# Mutations in a minibinder against a YD repeat-containing protein

The target was a YD repeat-containing protein from Alphaproteobacteria, or possibly one domain of it.

Target sequence: MNASVFDSVLLRDALGVSELMTSRYAYDANGNVEYIGLAKPGTSEDAPGWLIRKIAYDAQQRPASIKFPDGRANIGQVWDARAGYTYL

Starting binder sequence: SSDEEDAAVIRLLQNIIDVLQALLELLDAGDEDGDGNAEIAELLRRQDQRAIAYYQRVIAEYEARAS

This is the structural model for those sequences.
């Protein structure tokens, strides 16, 4: 299983429509999507420019909440730092 | 085998689609996200919907290829 395939797919779609964002997905130990990042095409994973969502799951492994760094849906986050933010 | 690899890709894409569809439902139900930023919520909705449509197309291509 290879999560990097999805990074390429959304980047391609973004290049076809100038307003589309590039995306990244990161998974928890259960194989569930834990983080979703969106940024302008070409933004480096170690640079600011990402809007990052952390997804919490219920007991049935269904998405139950979406949280953002400091509770704010800002686009200035760093994808590589995703695990270090406080998600509210 | 390549058939097993294709099935794994399809399964992964379907899982992402399911997650994005659930997130769209959460976005539509909640107005308690932070500052009530309608512009960001609209961006997320549009991006998630476009991703779903694209992943569905990719799945169809894999299914046609793997037959």
């Amino acid at each position: 299983m290879n999560a990097s395939v999805f990074d390429s797919v959304l980047l391609r779609d973004a290049l076809g429509v100038s307003e589309l964002m590039t995306s990244r997905y990161a998974y928890d130990a259960n194989g569930n999507v834990e983080y979703i990042g969106l940024a302008k095409p070409g933004t480096s994973e170690d640079a600011p420019g990402w809007l990052i969502r952390k997804i919490a799951y219920d007991a049935q492994q269904r998405p139950a909440s979406i949280k953002f760094p400091d509770g704010r849906a800002n686009i200035g986050q760093v994808w590589d730092a995703r695990a270090g933010y406080t998600y509210l | 085998s390549s058939d097993e690899e294709d099935a794994a890709v399809i399964r992964l894409l379907q899982n992402i689609i399911d997650v994005l569809q659930a997130l769209l439902e959460l976005l539509d139900a909640g107005d308690e996200d932070g500052d009530g930023n309608a512009e960001i919520a609209e961006l997320l909705r549009r991006q998630d919907q476009r991703a779903i449509a694209y992943y569905q197309r990719v799945i169809a291509e894999y299914e046609a290829r793997a037959s």

All structures and binding effects described here were predicted by computation, and none was measured.

1. A51G, in helix 2 of the binder, left predicted binding essentially unchanged. A51 had only grazed target Y25, and glycine made no persistent contact. The binder shifted and its V19 left target P63. The methyl group appeared to contribute little, and the starting design remained the parent.

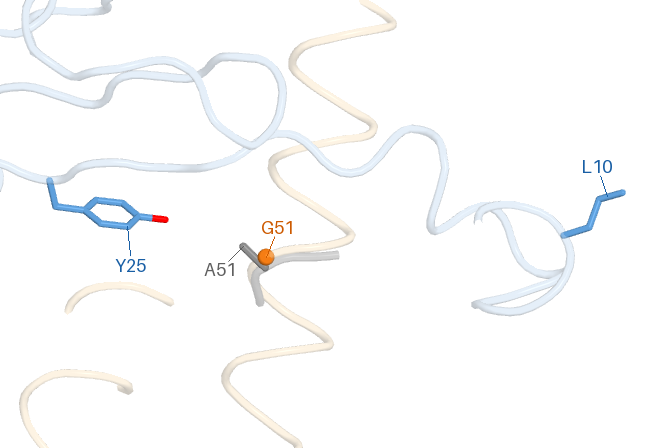
A51G near target L10 and Y25, with the old side chain gray, the new one orange and target residues blue. These views use one predicted model apiece and draw its polar contacts as dashes; some don't hold up in repeat predictions, and the text doesn't count them.

2. With L44I and Q47M in helix 2, the modelled interface deteriorated. I44 kept leucine's contacts with target L51, R53 and F68. M47 still lay against target M21 and L38, but lacked glutamine's hydrogen bond to the M21 backbone. Losing the amide may have mattered, although the binder also moved. Neither mutation was kept.

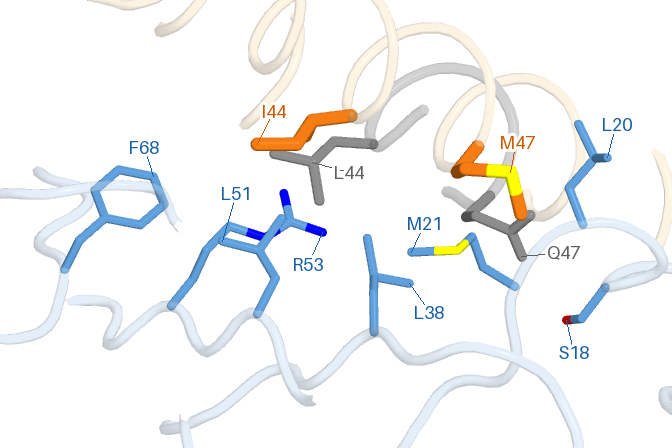
L44I and Q47M with target M21, L38, L51, R53 and F68.

3. L20K in helix 1 and D48E in helix 2 lowered predicted affinity sharply, and the binder could not be placed reliably. In the parent, L20 lay at the edge of target Y25 and I36, and D48 formed a salt bridge with target R53. A charge beside nonpolar groups or an overlong acid could have been responsible. Both were discarded.

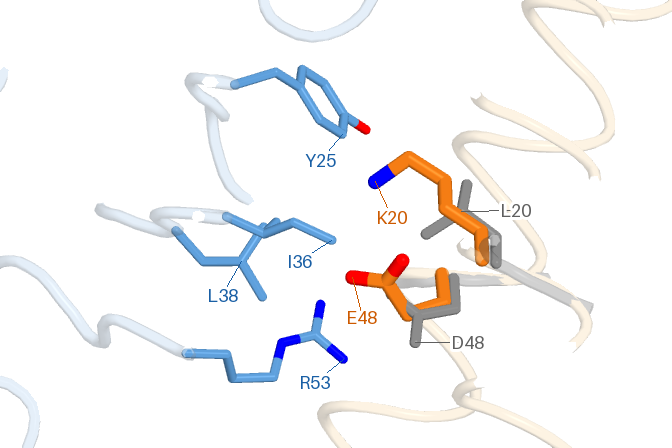
L20K and D48E, overlaid on the parent's pose, with target Y25, I36, L38 and R53.

4. The design carrying L26A in helix 1 and R50W in helix 2 was inferior by the score and was dropped. L26 had covered target strand residues A64, S65 and I66, which alanine seemed too short to reach. R50 had brushed target D13 and L20, and tryptophan found no stable partner. Lost packing at position 26 was the likelier cause.

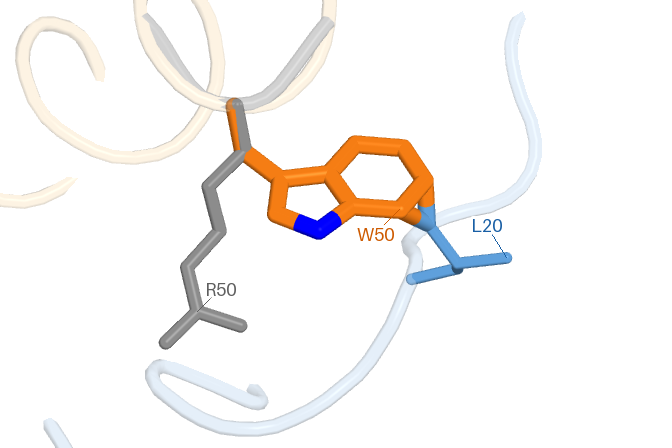
R50W near target L20, with the old binder overlaid on the new pose.

5. N15K in helix 1 and V58R in helix 2 improved predicted binding. N15 had made only glancing contact with target loop residues G31 and V33, whereas the longer lysine donated a hydrogen bond to the G31 backbone. Neither residue at position 58 engaged the target steadily. The new bond offered a plausible but unisolated explanation, and this design became the parent.

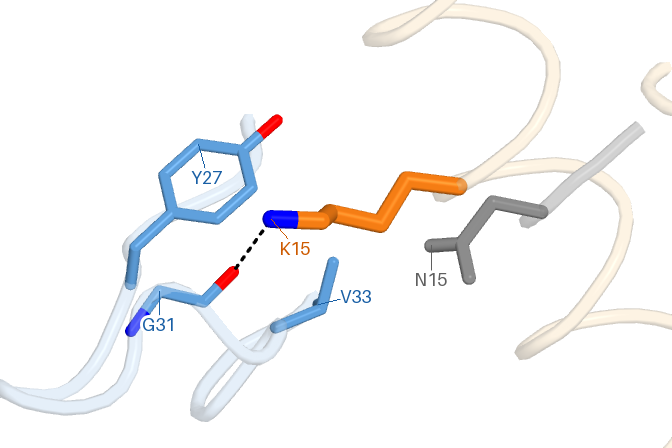
N15K with target Y27, G31 and V33.

6. Combining L23Y in helix 1 with E39Y, L44E and D48E in helix 2 gave a far inferior score, with no dependable binding mode. In the parent, L23 rested on target I55 and I66, L44 on target L51 and F68, and E39 and D48 paired with target R12 and R53, respectively. Added bulk, charge against a hydrophobic patch and disturbed salt bridges were all possible causes. The parent was retained.

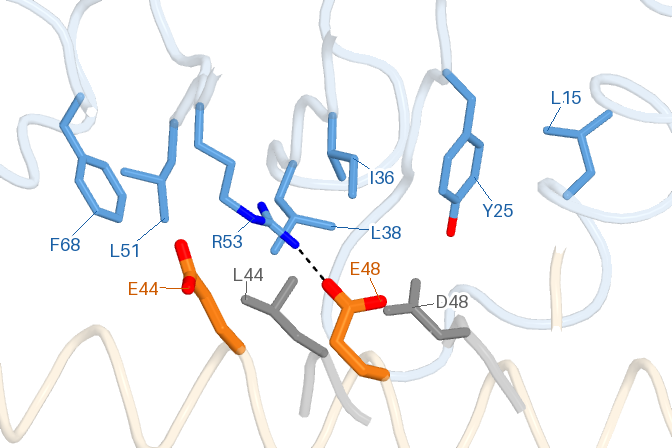
L44E and D48E with target L38, L51, R53 and F68.

7. After V19I and L20K in helix 1 and I40L and D48P in helix 2, predicted binding was greatly reduced and the binder's placement was uncertain. V19 had contacted target V33, and I40 target S8, L11 and A73. Those substitutions were conservative, but lysine again put a charge near target Y25 and I36. Proline removed the acid facing target R53 and probably strained the helix. None was carried forward.

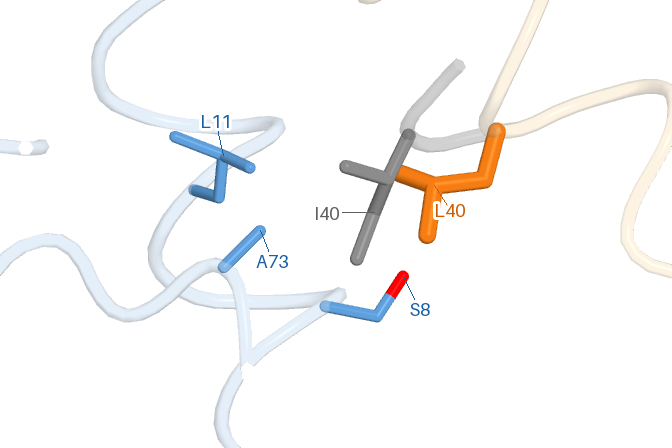
I40L, overlaid on the parent's pose, with target S8, L11 and A73.

8. Predicted affinity was lower with I16Q in helix 1 and Q47N in helix 2. I16 had packed against target Y25, while glutamine only skimmed target Y27, G31 and V33. N47 traded contact with target M21 for packing on L38 and a hydrogen bond to S23. As the binder moved, its Y55 also lost target Y25, and its L12 lost target Y27. Weaker engagement of these tyrosines may have outweighed the gains, and the design was set aside.

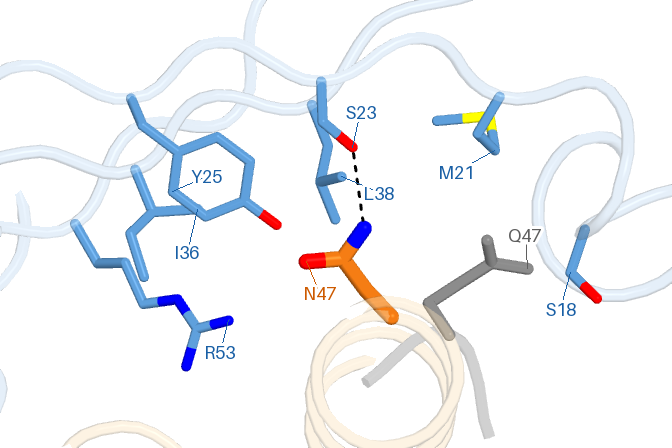
Q47N with target M21, S23, L38 and R53.

9. L26M alone, in helix 1, made no appreciable difference to predicted binding. Methionine covered target A64, S65 and I66 as leucine had, although binder L23 lost contact with target I55. The strand seemed to accept either long hydrophobic side chain, and the parent stayed as it was.

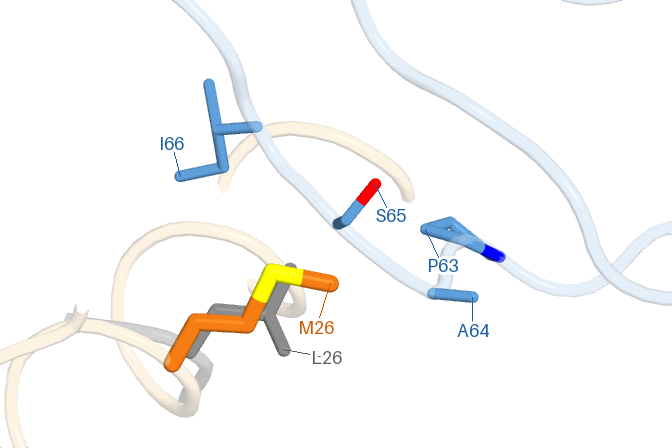
L26M against target P63, A64, S65 and I66.

10. D33P, in the loop between the binder's helices, scored about level with the parent. Aspartate had just reached target F68, whereas the proline ring settled against F68 and A73. Binder G34 also gained a backbone hydrogen bond to target G71. These added contacts brought no clear predicted benefit, and the mutation was not adopted here.

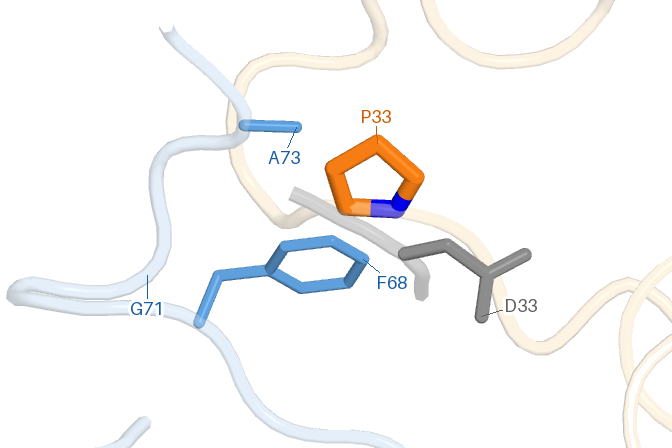
D33P with target F68, G71 and A73, the old binder overlaid on the new pose.

11. With L43N and L44K in helix 2, the modelled interface deteriorated severely and no reliable complex emerged. L43 had lain against target R12 and L15, and L44 against target L51 and F68. Polar replacements probably suited this packing poorly, and lysine could also have been repelled by nearby target R53. Both mutations were rejected.

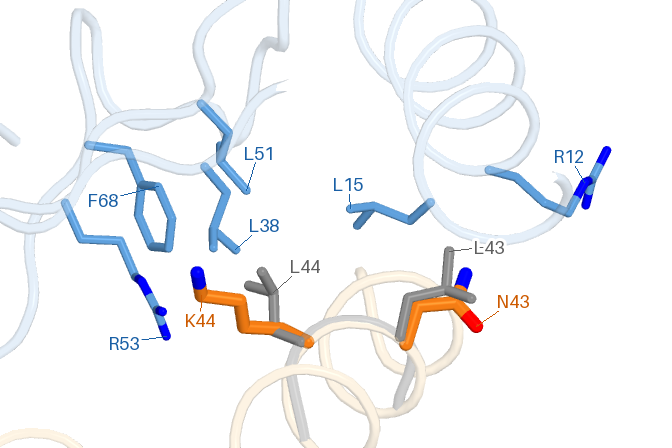
L43N and L44K, overlaid on the parent's pose, with target R12, L15, L51, R53 and F68.

12. I16N in helix 1, E32V and D33P in the loop, and Y54E in helix 2 together were superior by the score. Unlike the earlier glutamine, N16 preserved packing on target Y25 and hydrogen-bonded to target Y27. P33 lay against target F68, R72 and A73. V32 lost glutamate's faint contact with target I66, while E54 reached target L20, where tyrosine had made no steady contact. Since D33P alone had been neutral, the gain probably required at least one other mutation. All four entered the parent.

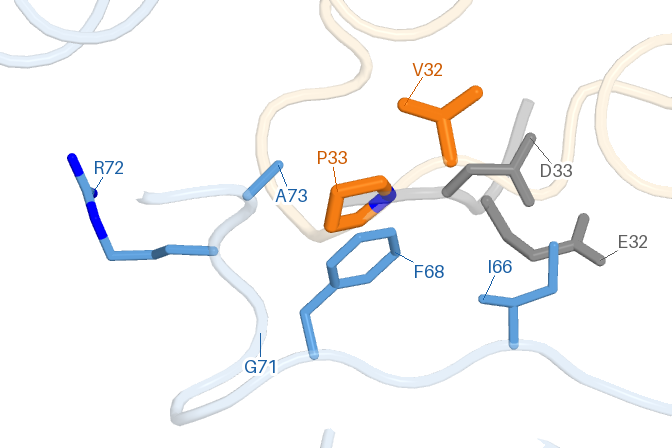
E32V and D33P with target I66, F68, G71, R72 and A73.

13. L20N in helix 1 and Y55F in helix 2 reduced predicted binding. N20 formed a hydrogen bond with target Y25, which leucine had only grazed. F55 still packed on that tyrosine but, lacking a hydroxyl, lost the hydrogen bonds to target S23 and Y25. Binder L23 also left target I55. The new bond apparently did not offset these losses, and neither mutation was kept.

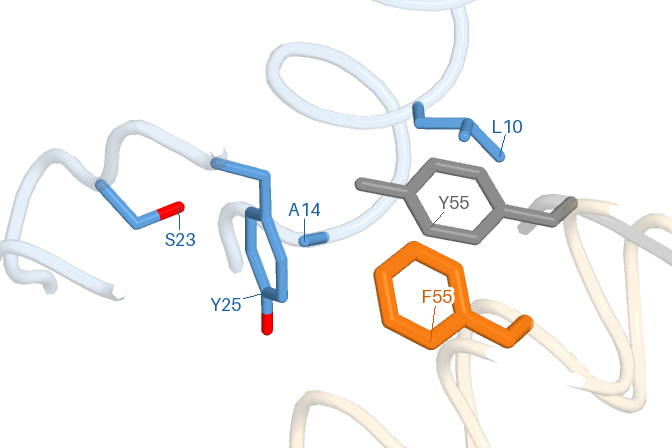
Y55F with target L10, A14, S23 and Y25.

14. Predicted affinity was about the same with L26M in helix 1 and E39D in helix 2. M26 extended leucine's coverage of target A64, S65 and I66 to P63. The shorter D39 lost the salt bridge to target R12 and only brushed target L11. Either that bridge mattered little or the added packing compensated. The parent was unchanged.

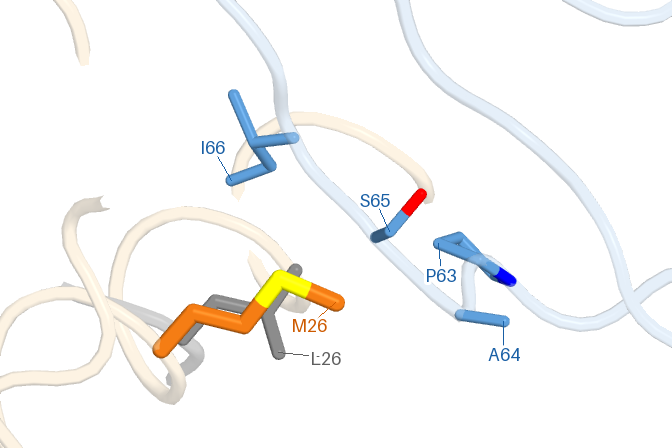
L26M beside target P63, A64, S65 and I66.

15. When L26M in helix 1 was paired with A51G in helix 2, the modelled interface improved. M26 again added target P63 to its strand contacts, and G51 lightly touched target Y25 where alanine had brushed target L20. The binder shifted: its K15 moved from target G31 to N32, and its N16 hydrogen-bonded to the target backbone at G31 and V33. Each mutation had been neutral alone in an earlier parent, so the gain may have come from this reseating. Both were carried forward.

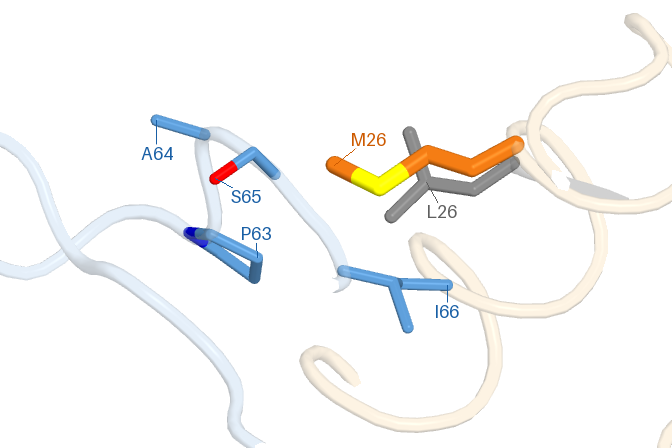
L26M with target P63, A64, S65 and I66.

16. G36V, in the binder's loop, gave higher predicted affinity. Glycine had made no lasting contact, whereas valine packed against the ring of target F68. Binder D35 took over from P33 at target R72 and A73, hydrogen-bonding to the A73 backbone. This isolated mutation suggested a benefit from covering F68 and resettling the loop. The design became the parent.

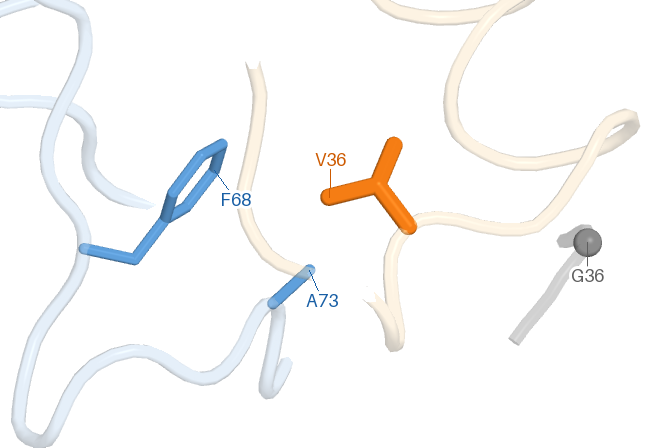
G36V with target F68 and A73, the old binder overlaid on the new pose.

17. Q47N and R58E, both in helix 2, were inferior to the parent by the score. Q47 had hydrogen-bonded to target S23, R53 and the G37 backbone. The shorter asparagine kept the S23 bond and packing on target L38, but apparently could not reach the others. Position 58 stayed out of steady contact, so contacts could not explain any effect of its charge reversal. Both were discarded.

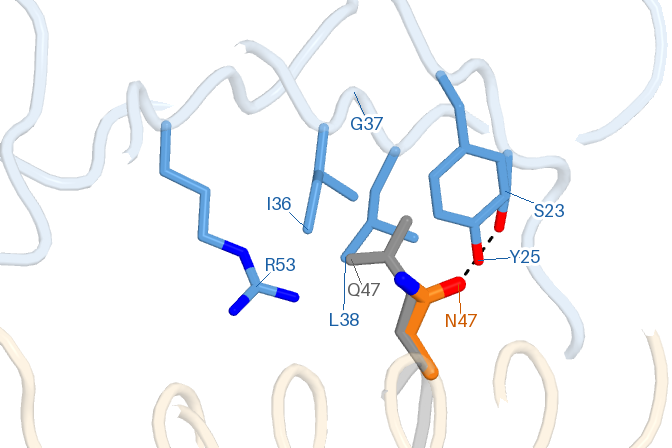
Q47N with target S23, G37, L38 and R53.

18. Q47N with E54L, also in helix 2, lowered predicted affinity. N47 lost glutamine's hydrogen bonds and only packed on target M21, while neither residue at position 54 made a stable contact. The binder moved, and its N16 exchanged bonds to the target G31 and V33 backbone for one to Y27. The result again suggested that position 47 needed glutamine's reach, and the parent was retained.

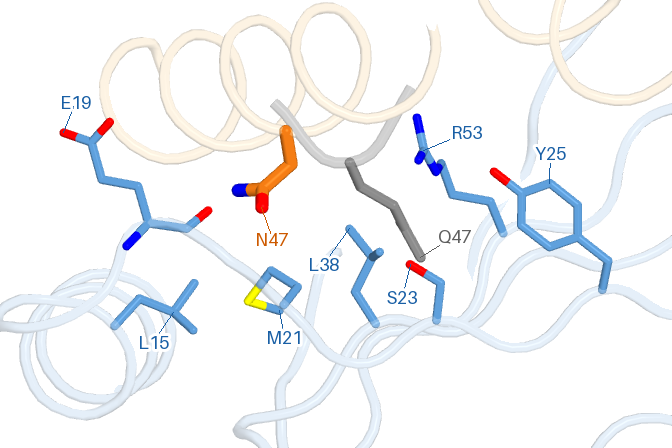
Q47N with target M21, S23, L38 and R53.

Design 16 was the best overall, with a confidently modelled interface and a score far superior to that of the starting design. It carried N15K, I16N, L26M, E32V, D33P, G36V, A51G, Y54E and V58R.

Final binder sequence: SSDEEDAAVIRLLQKNIDVLQALLEMLDAGDVPGDVNAEIAELLRRQDQRGIAEYQRRIAEYEARAS

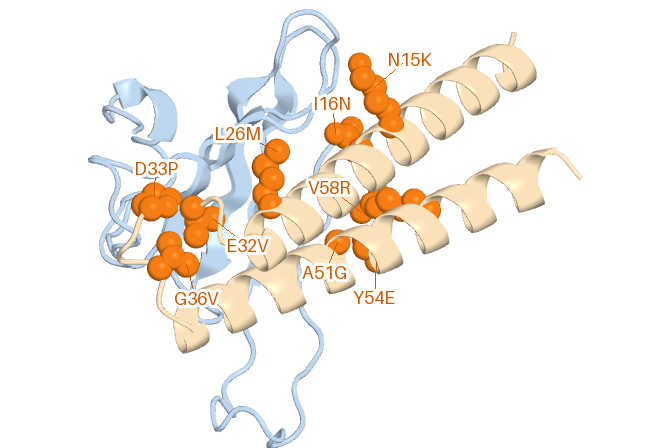
The final complex, with the target pale blue, the binder pale orange and side chains that differ from the start as orange spheres.

The predictions favored hydrophobic packing bordered by polar groups of suitable length. In helix 1, binder V19, A22, L23, L27 and a long nonpolar residue at 26 covered target I55, Y57 and P63 to I66, while binder K15 and N16 hydrogen-bonded to the target loop from G31 to V33. Target F68 was best covered by binder P33, V36 and L44. In helix 2, the favored polar residues were Q47 for target S23, G37 and R53, D48 for the R53 salt bridge, and Y55, whose hydroxyl bonded to target Y27 in the final model.

The predictions argued against charge at binder positions 20 and 44, polar substitution at 43, alanine at 26, loss of the hydroxyl at 55, and replacement of Q47 or D48. These cautions all came from combined mutations, so the individual penalties remained uncertain.